# Reading a minibinder's interface with FabZ

The target is FabZ, the 3-hydroxyacyl-[acyl-carrier-protein] dehydratase of Caulobacter vibrioides: MGDNAEQAVQTDIDIAEILARIPHRYPFLLVDRAEDYNPHQSIVGIKCVTINEPFFQGHFPGNPVMPGVLIIEALAQTGAVLMSKSLEVDTEGKTIFFMSVDNARFRNPVRPGDVIRMEVEVLRARSSIFKFKGVAKVGDKVAAEAEFAAMVVETGPKA

The starting design is a 63-residue minibinder: SPEEIYEKRMKMFYDKLEKNQNMYKESTDKKKKAGIKRYINYLKRFMQFLYERFDIFMKAENQ

Predicted starting complex, target first:
Amino acid sequence: MGDNAEQAVQTDIDIAEILARIPHRYPFLLVDRAEDYNPHQSIVGIKCVTINEPFFQGHFPGNPVMPGVLIIEALAQTGAVLMSKSLEVDTEGKTIFFMSVDNARFRNPVRPGDVIRMEVEVLRARSSIFKFKGVAKVGDKVAAEAEFAAMVVETGPKA
Amino acid sequence: SPEEIYEKRMKMFYDKLEKNQNMYKESTDKKKKAGIKRYINYLKRFMQFLYERFDIFMKAENQ
Repeated sequence: MGDNAEQAVQTDIDIAEILARIPHRYPFLLVDRAEDYNPHQSIVGIKCVTINEPFFQGHFPGNPVMPGVLIIEALAQTGAVLMSKSLEVDTEGKTIFFMSVDNARFRNPVRPGDVIRMEVEVLRARSSIFKFKGVAKVGDKVAAEAEFAAMVVETGPKA
Repeated sequence: SPEEIYEKRMKMFYDKLEKNQNMYKESTDKKKKAGIKRYINYLKRFMQFLYERFDIFMKAENQ
């Protein structure tokens, strides 16, 4: 009898939809699920960080700490999920390209056992260019934050 | 431009790669060196994946 509540409430975005929305795969996919999706506005990505992450092999021996660059990538992938779903990229002949990162700041380390919440919101959307703010948190602590931009390009046969 | 945007994204990876390559050269502990080498290889594979995505994007843009 919980089916109506589960189906009537946007149950967020599970891993199956994430795999459909962005091209990233093991060992480069850094978002397990997402929640609080607000079309064109914001989303929260979720990454459960485990000791088995491939980047812990050398970062650092005996002292596993998630590389900051990969936290930023997780924020970018979260933004890609937001835009892919909001713009219906897979059905509209568009592709999203996330590149620039500005004002990156690394506040607290992320370690095995942590769950990262990647809070991403749209700051500006003009034509084919989108600007985002991303904040990665573990509990109440900010792990990393940055602003980044993405471009949307038509992948159809012609304009 | 897409090229400039791609290069900015890759700069963080290049900086991280350089730091770890230096750590690898300076390390005298064989087990630590092996771990650092594996992380370097992970970074290189990730950068290759990102390049491939950039290449697909550029081909689509040029249609």

Two binder helices cover the site. Helix 1 runs past the target's strand residues Met99 to Val101 and helical residues Val69 and Glu73. Helix 2 stretches from the target's Pro61 loop, past Phe55 and Phe28, to Phe97 and Val153.

Every structure and binding effect here is computed rather than measured. Each mutant is made from and compared with the working design, the best one so far.

## The middle of helix 2 and the start of helix 1

Q: After Y42I, does the binder attach better?

A: No, it is predicted to attach far less well. The binder's Tyr42 lies against the target's Pro27, Phe28, Pro54, Phe55 and Leu70, and hydrogen-bonds to the Pro27 backbone. Isoleucine has neither ring nor hydroxyl, and the mutant finds no reliable placement.

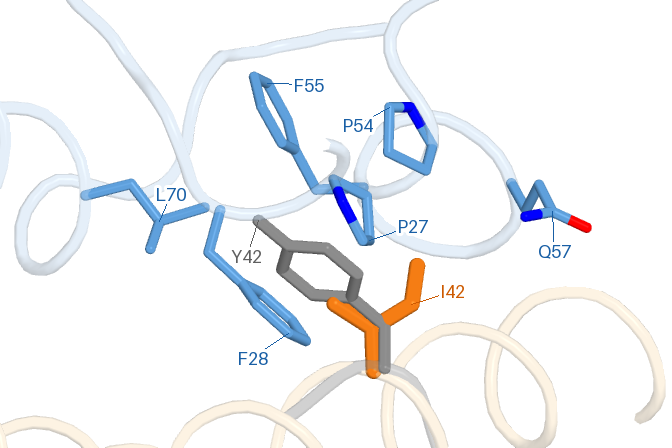
Y42I overlaid on the earlier pose near target Pro27, Phe28 and Phe55, with the old side chain gray, the new one orange and target residues blue. The close-ups each come from a single predicted structure, whose polar contacts are dashed; the description keeps to bonds found in a majority of the models.

Q: Is binding increased, decreased or unchanged by Y42V?

A: Greatly decreased, in the prediction. Again no convincing complex forms. Valine is smaller still, and probably cannot span the patch that tyrosine covers.

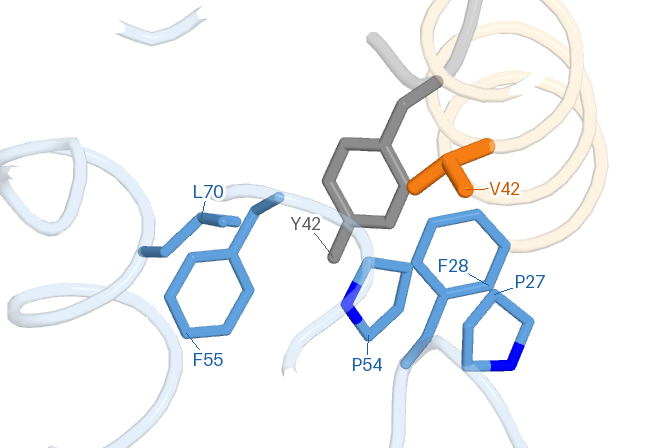
Y42V near target Pro27, Phe28, Pro54, Phe55 and Leu70.

Q: Should I expect better or worse binding if I order I5D?

A: Better; predicted binding improves, and Asp5 joins the working design. On helix 1, Ile5 touches the target's Met99, Ser100 and Met151, while aspartate keeps only Met99. The contacts don't explain the gain, though aspartate often suits a helix's first turn.

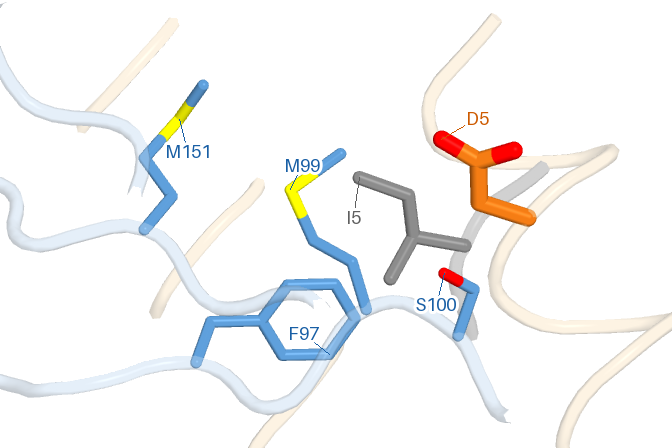
I5D beside target Met99, Ser100 and Met151.

Q: With Asp5 in place, does binding get worse or better with Y42V?

A: Far worse, by the computation. The binder has no dependable pose, so the gain on helix 1 apparently cannot offset losing the tyrosine's packing and hydrogen bond.

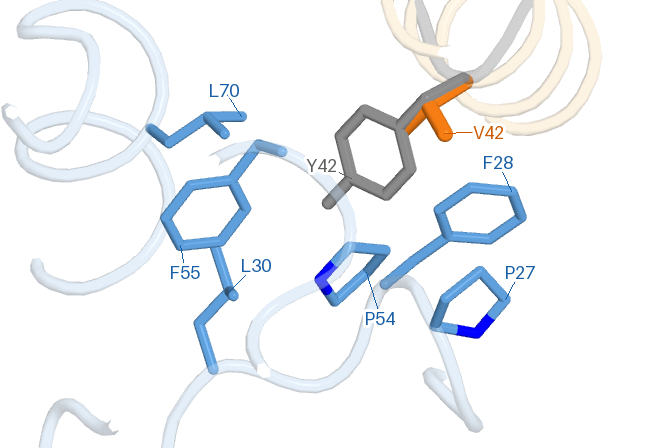
Y42V overlaid on the earlier pose near target Pro27, Phe28 and Leu30.

## Along the facing surfaces of both helices

Q: Does F46V+F54L reduce affinity?

A: Yes, predicted affinity falls steeply. On helix 2, Phe46 meets the target's Phe28, Leu70 and Glu73, and the binder's Phe54 meets target Phe97. Without both rings, no trustworthy pose remains. Lost packing is a likely cause, but neither swap can be singled out.

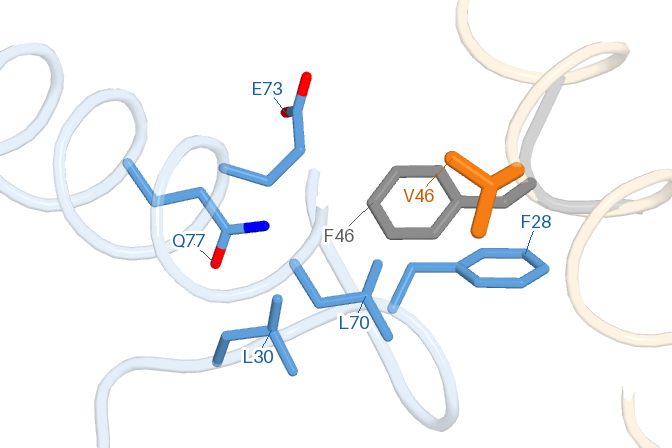
F46V overlaid on the earlier pose near target Phe28, Leu70 and Glu73.

Q: Does the binder attach better after N20Y+Y39M?

A: No, it is expected to attach less well. Helix 1's Asn20 only grazes target Gly58, whereas tyrosine touches and hydrogen-bonds to target His59. On helix 2, Met39 keeps Tyr39's contacts with target Phe55, Gly58 and Pro67 but loses His59. Either swap could be responsible.

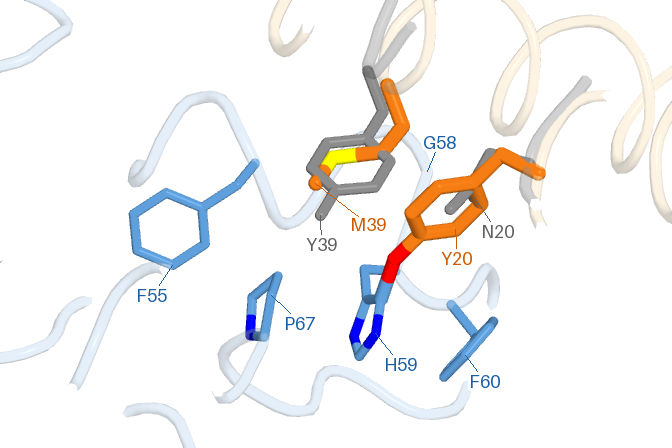
N20Y+Y39M around target Phe55, Gly58, His59 and Pro67.

Q: Does Y6F leave binding increased, decreased or unchanged?

A: Increased, as modelled, and the swap is kept. On helix 1, Tyr6 hardly reaches the target's Phe97 and Met99. Phenylalanine rests on Phe97, and its backbone hydrogen-bonds to that of Met99. The binder's Phe46 also gains target Leu30. Shedding the hydroxyl may let the ring settle onto this greasy strand.

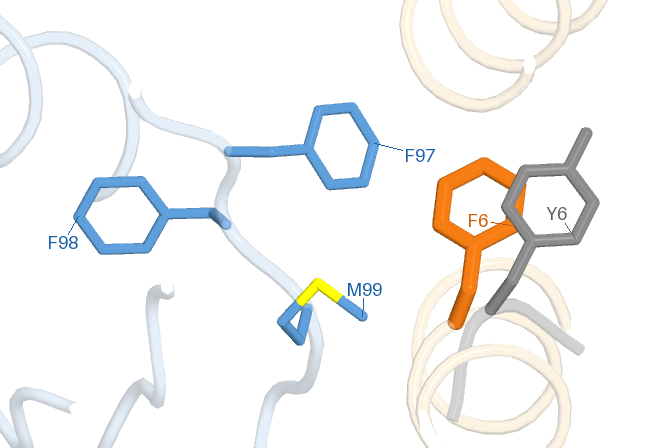
Y6F beside target Phe97, Phe98 and Met99.

Q: If I order Y39Q, should it bind better or worse?

A: Much worse; predicted binding drops, with no credible pose. Flexible, polar glutamine probably cannot replace the ring lying against the target's Phe55, Gly58, His59 and Pro67.

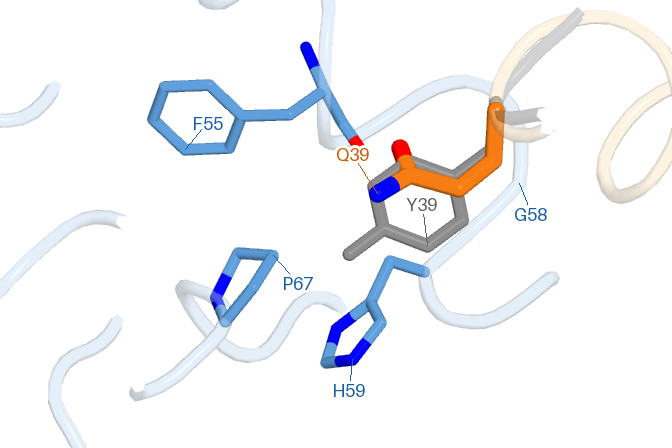
Y39Q overlaid on the earlier pose near target Phe55, Gly58, His59 and Pro67.

Q: Does binding get worse or better with L50F?

A: Far worse, the prediction says. Helix 2's Leu50 just brushes target Glu73, and phenylalanine makes fuller contact. However, the binder's Phe6 loses its backbone bond to target Met99, while its Met12 and Phe13 lose target Phe106 and Glu73, respectively. The extra bulk may displace helix 1.

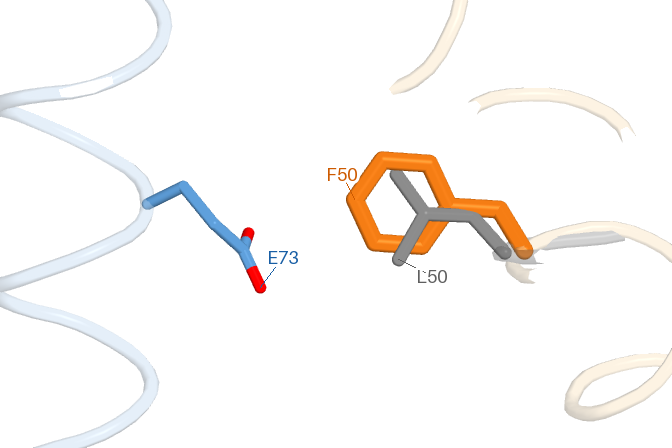
L50F beside target Glu73.

Q: Does F46Y+R53Q lower affinity?

A: No, computed affinity rises, and both helix 2 swaps are carried forward. The binder's Tyr46 keeps target Phe28, Leu70 and Glu73, loses Leu30, and adds hydrogen bonds to Glu73 and Gln77. Its Gln53 retains arginine's contact with target Pro23 and adds Phe97, while its Phe13 loses target Leu70. A hydroxyl seems well suited to this partly polar patch, but the two swaps' contributions can't be separated.

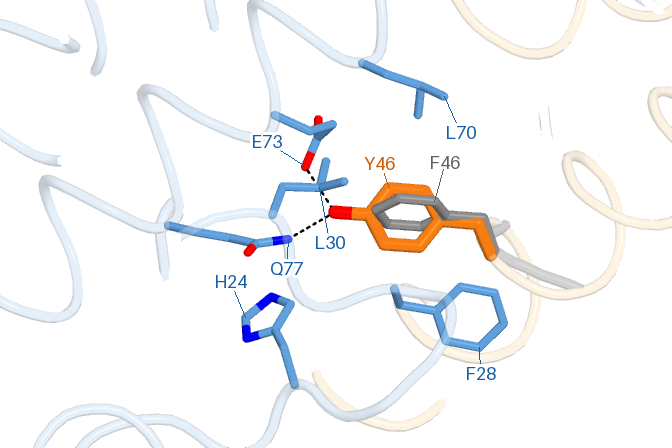
F46Y among target Phe28, Leu70, Glu73 and Gln77.

## The middle of helix 1 and the rim

Q: After K16E, does the binder attach better than before?

A: Yes, it is predicted to attach better, and Glu16 stays. Helix 1's Lys16, which began with a hydrogen bond to target His59, has no lasting contact in the working design. Glutamate touches target Val69, and the binder's Arg9, Ile36 and Tyr46 gain target Met99, Pro61 and His24, respectively. Reversing the charge may help both helices settle.

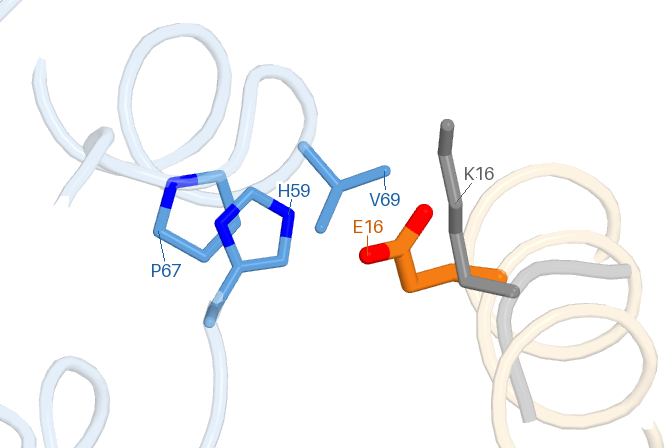
K16E near target His59, Pro67 and Val69.

Q: Is binding increased, decreased or unchanged with Q63H?

A: Essentially unchanged in the model, so Gln63 stays. This last binder residue skims the target's Thr155 and Gly156, and histidine holds no contact. The binder's Phe57 gains target Met99 without evident benefit.

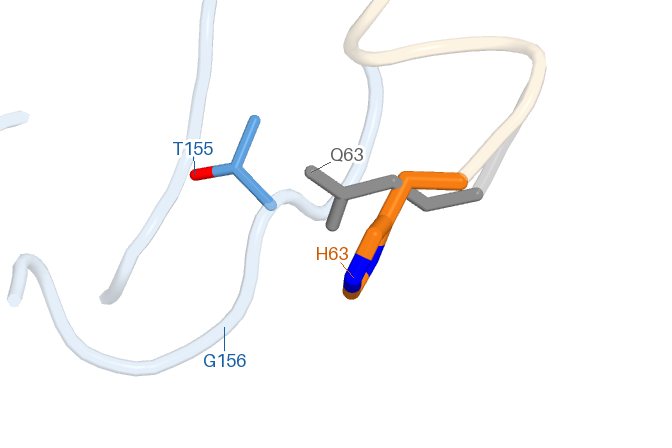
Q63H near target Thr155 and Gly156.

Q: Would ordering F13R get me a better or worse binder?

A: A far worse one, as predicted. Helix 1's Phe13 leans on target Glu73, and arginine keeps that contact and adds a salt bridge. Yet the binder's Met12 loses target Val101, and its Tyr46 loses target His24. The charge pair may not repay the cost of burying arginine and disturbing nearby packing.

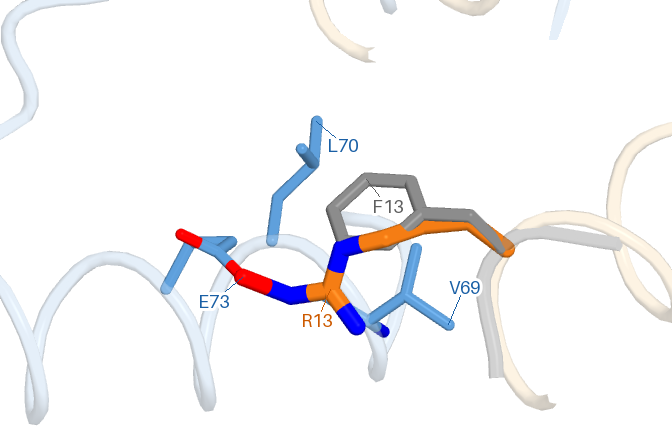
F13R near target Val69, Leu70 and Glu73.

Q: Does A34E make binding worse or better?

A: Most likely neither, by the computation, and the swap is left behind. Neither side chain at this helix 2 position engages the target, and the binder's Met12 loses target Phe106 at no apparent cost.

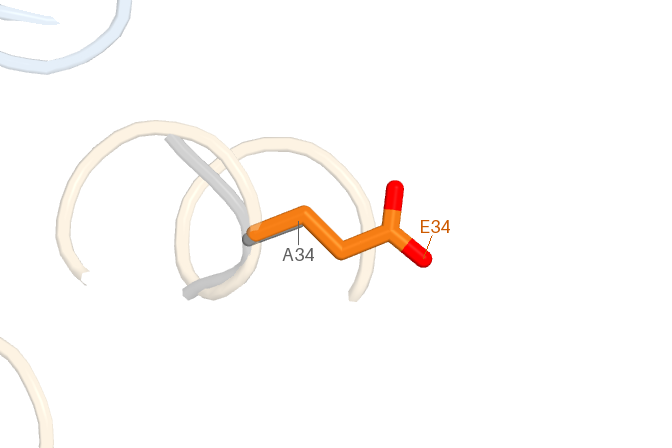
A34E, with no target residue near enough to draw.

Q: Does E16M reduce affinity?

A: Yes, predicted affinity decreases. Methionine touches target Val69, as glutamate does. The binder even regains a backbone bond to target Met99, a salt bridge to Asp102 and further contact with Val69, though its Tyr46 loses target His24. The contacts give no clear explanation, but glutamate outranking both lysine and methionine suggests that negative charge helps.

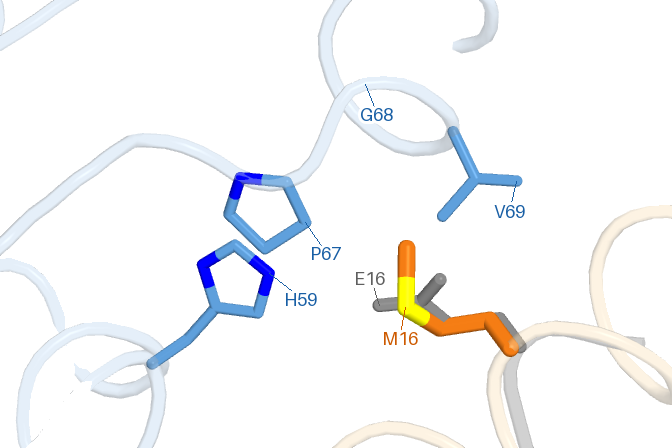
E16M near target His59, Pro67 and Val69.

## The surface from target Pro23 to Phe97

Q: Does the binder attach better with F6Y+F57V?

A: No, it attaches less well in the model. The binder's Tyr6 slips to the fringe of target Phe97, and its Val57 keeps target Phe97 and Val153 but loses Thr95 and Met151. Contacts with target Val101, Phe106 and His24 also go. The earlier Y6F result implicates position 6, while valine's share is unknown.

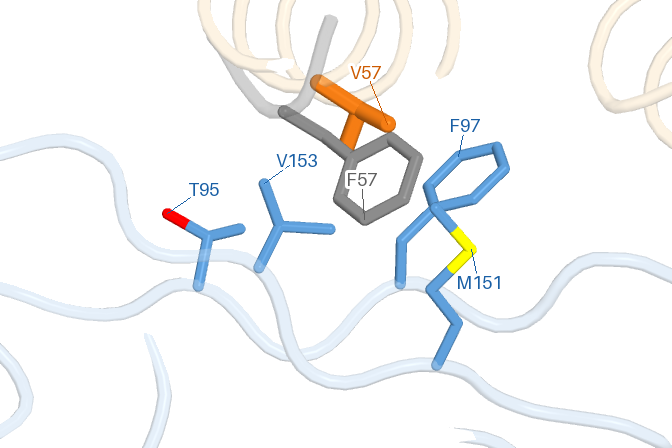
F57V among target Thr95, Phe97, Met151 and Val153.

Q: Is binding increased, decreased or unchanged after F49W?

A: About unchanged, as computed, so Phe49 remains. Both rings on helix 2 cover the target's Pro23, His24 and Phe28. Elsewhere, binder Glu16 gains a hydrogen bond to target His59 and binder Phe57 reaches target Met99, while binder Gln53 loses target Pro23. There seems to be room for tryptophan, but no reward.

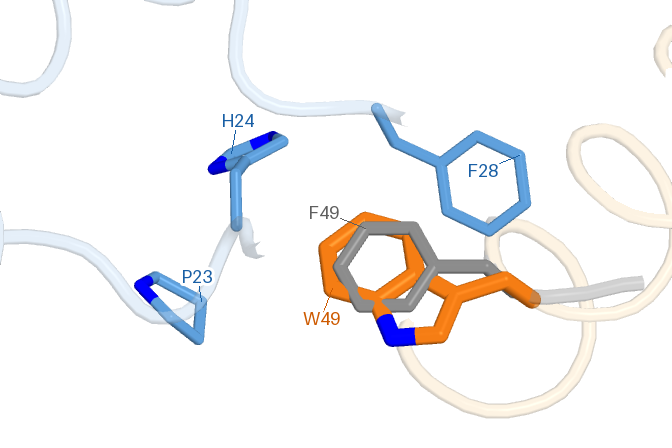
F49W beside target Pro23, His24 and Phe28.

Q: If I order F49Y+F54Q, should I expect better or worse binding?

A: Worse; predicted binding drops. The binder's Tyr49 keeps target His24 but loses Pro23 and Phe28, while its Gln54 still touches target Phe97. Hydrogen bonds appear to target Met99 and His59, but binder Arg9, Met12 and Tyr46 each lose packing. Added polarity may suit these largely hydrophobic surfaces poorly, though neither swap is tested alone.

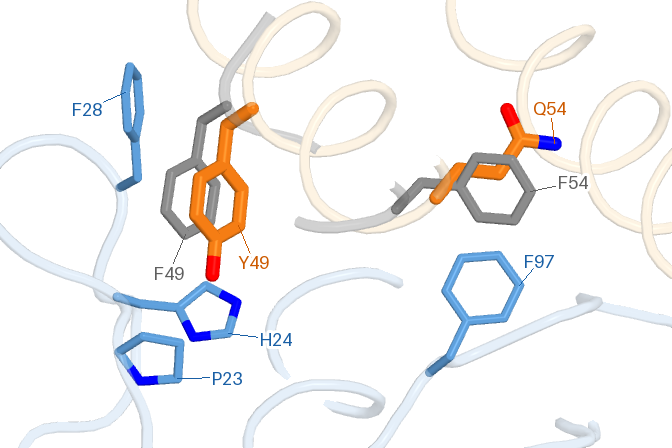
F49Y+F54Q near target Pro23, His24, Phe28 and Phe97.

## What FabZ wants from a binder

The best design, I5D+Y6F+K16E+F46Y+R53Q, is predicted to bind far better than the start, with a confidently modelled interface: SPEEDFEKRMKMFYDELEKNQNMYKESTDKKKKAGIKRYINYLKRYMQFLYEQFDIFMKAENQ

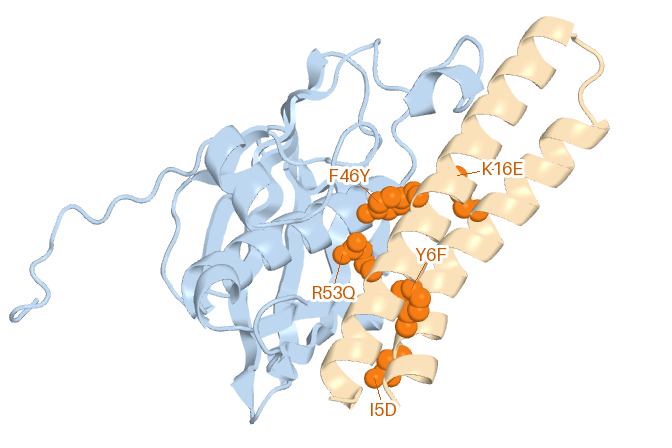
The final complex, with the target pale blue, the binder pale orange and side chains that differ from the start as orange spheres.

The predictions favor an aromatic face on helix 2. Binder Tyr39 and Tyr42 sit around target Phe55, position 49 takes phenylalanine or tryptophan, and binder Phe54 and Phe57 cover target Phe97. Binder Tyr46, hydrogen-bonded to target Glu73 and Gln77, is favored together with binder Gln53. The evidence for positions 46, 53, 54 and 57 comes only from paired swaps.

On helix 1, they favor phenylalanine at 6 and 13 and acidic side chains at 5 and 16. The binder's Arg9 forms a salt bridge with target Glu73 and its Met12 lies in a hydrophobic patch, though neither is varied. The swaps at peripheral positions 34 and 63 matter little.

The predictions argue against giving up the rings at 39 or 42, enlarging Leu50 to phenylalanine, or trading Phe13 for arginine, even when that buys a salt bridge.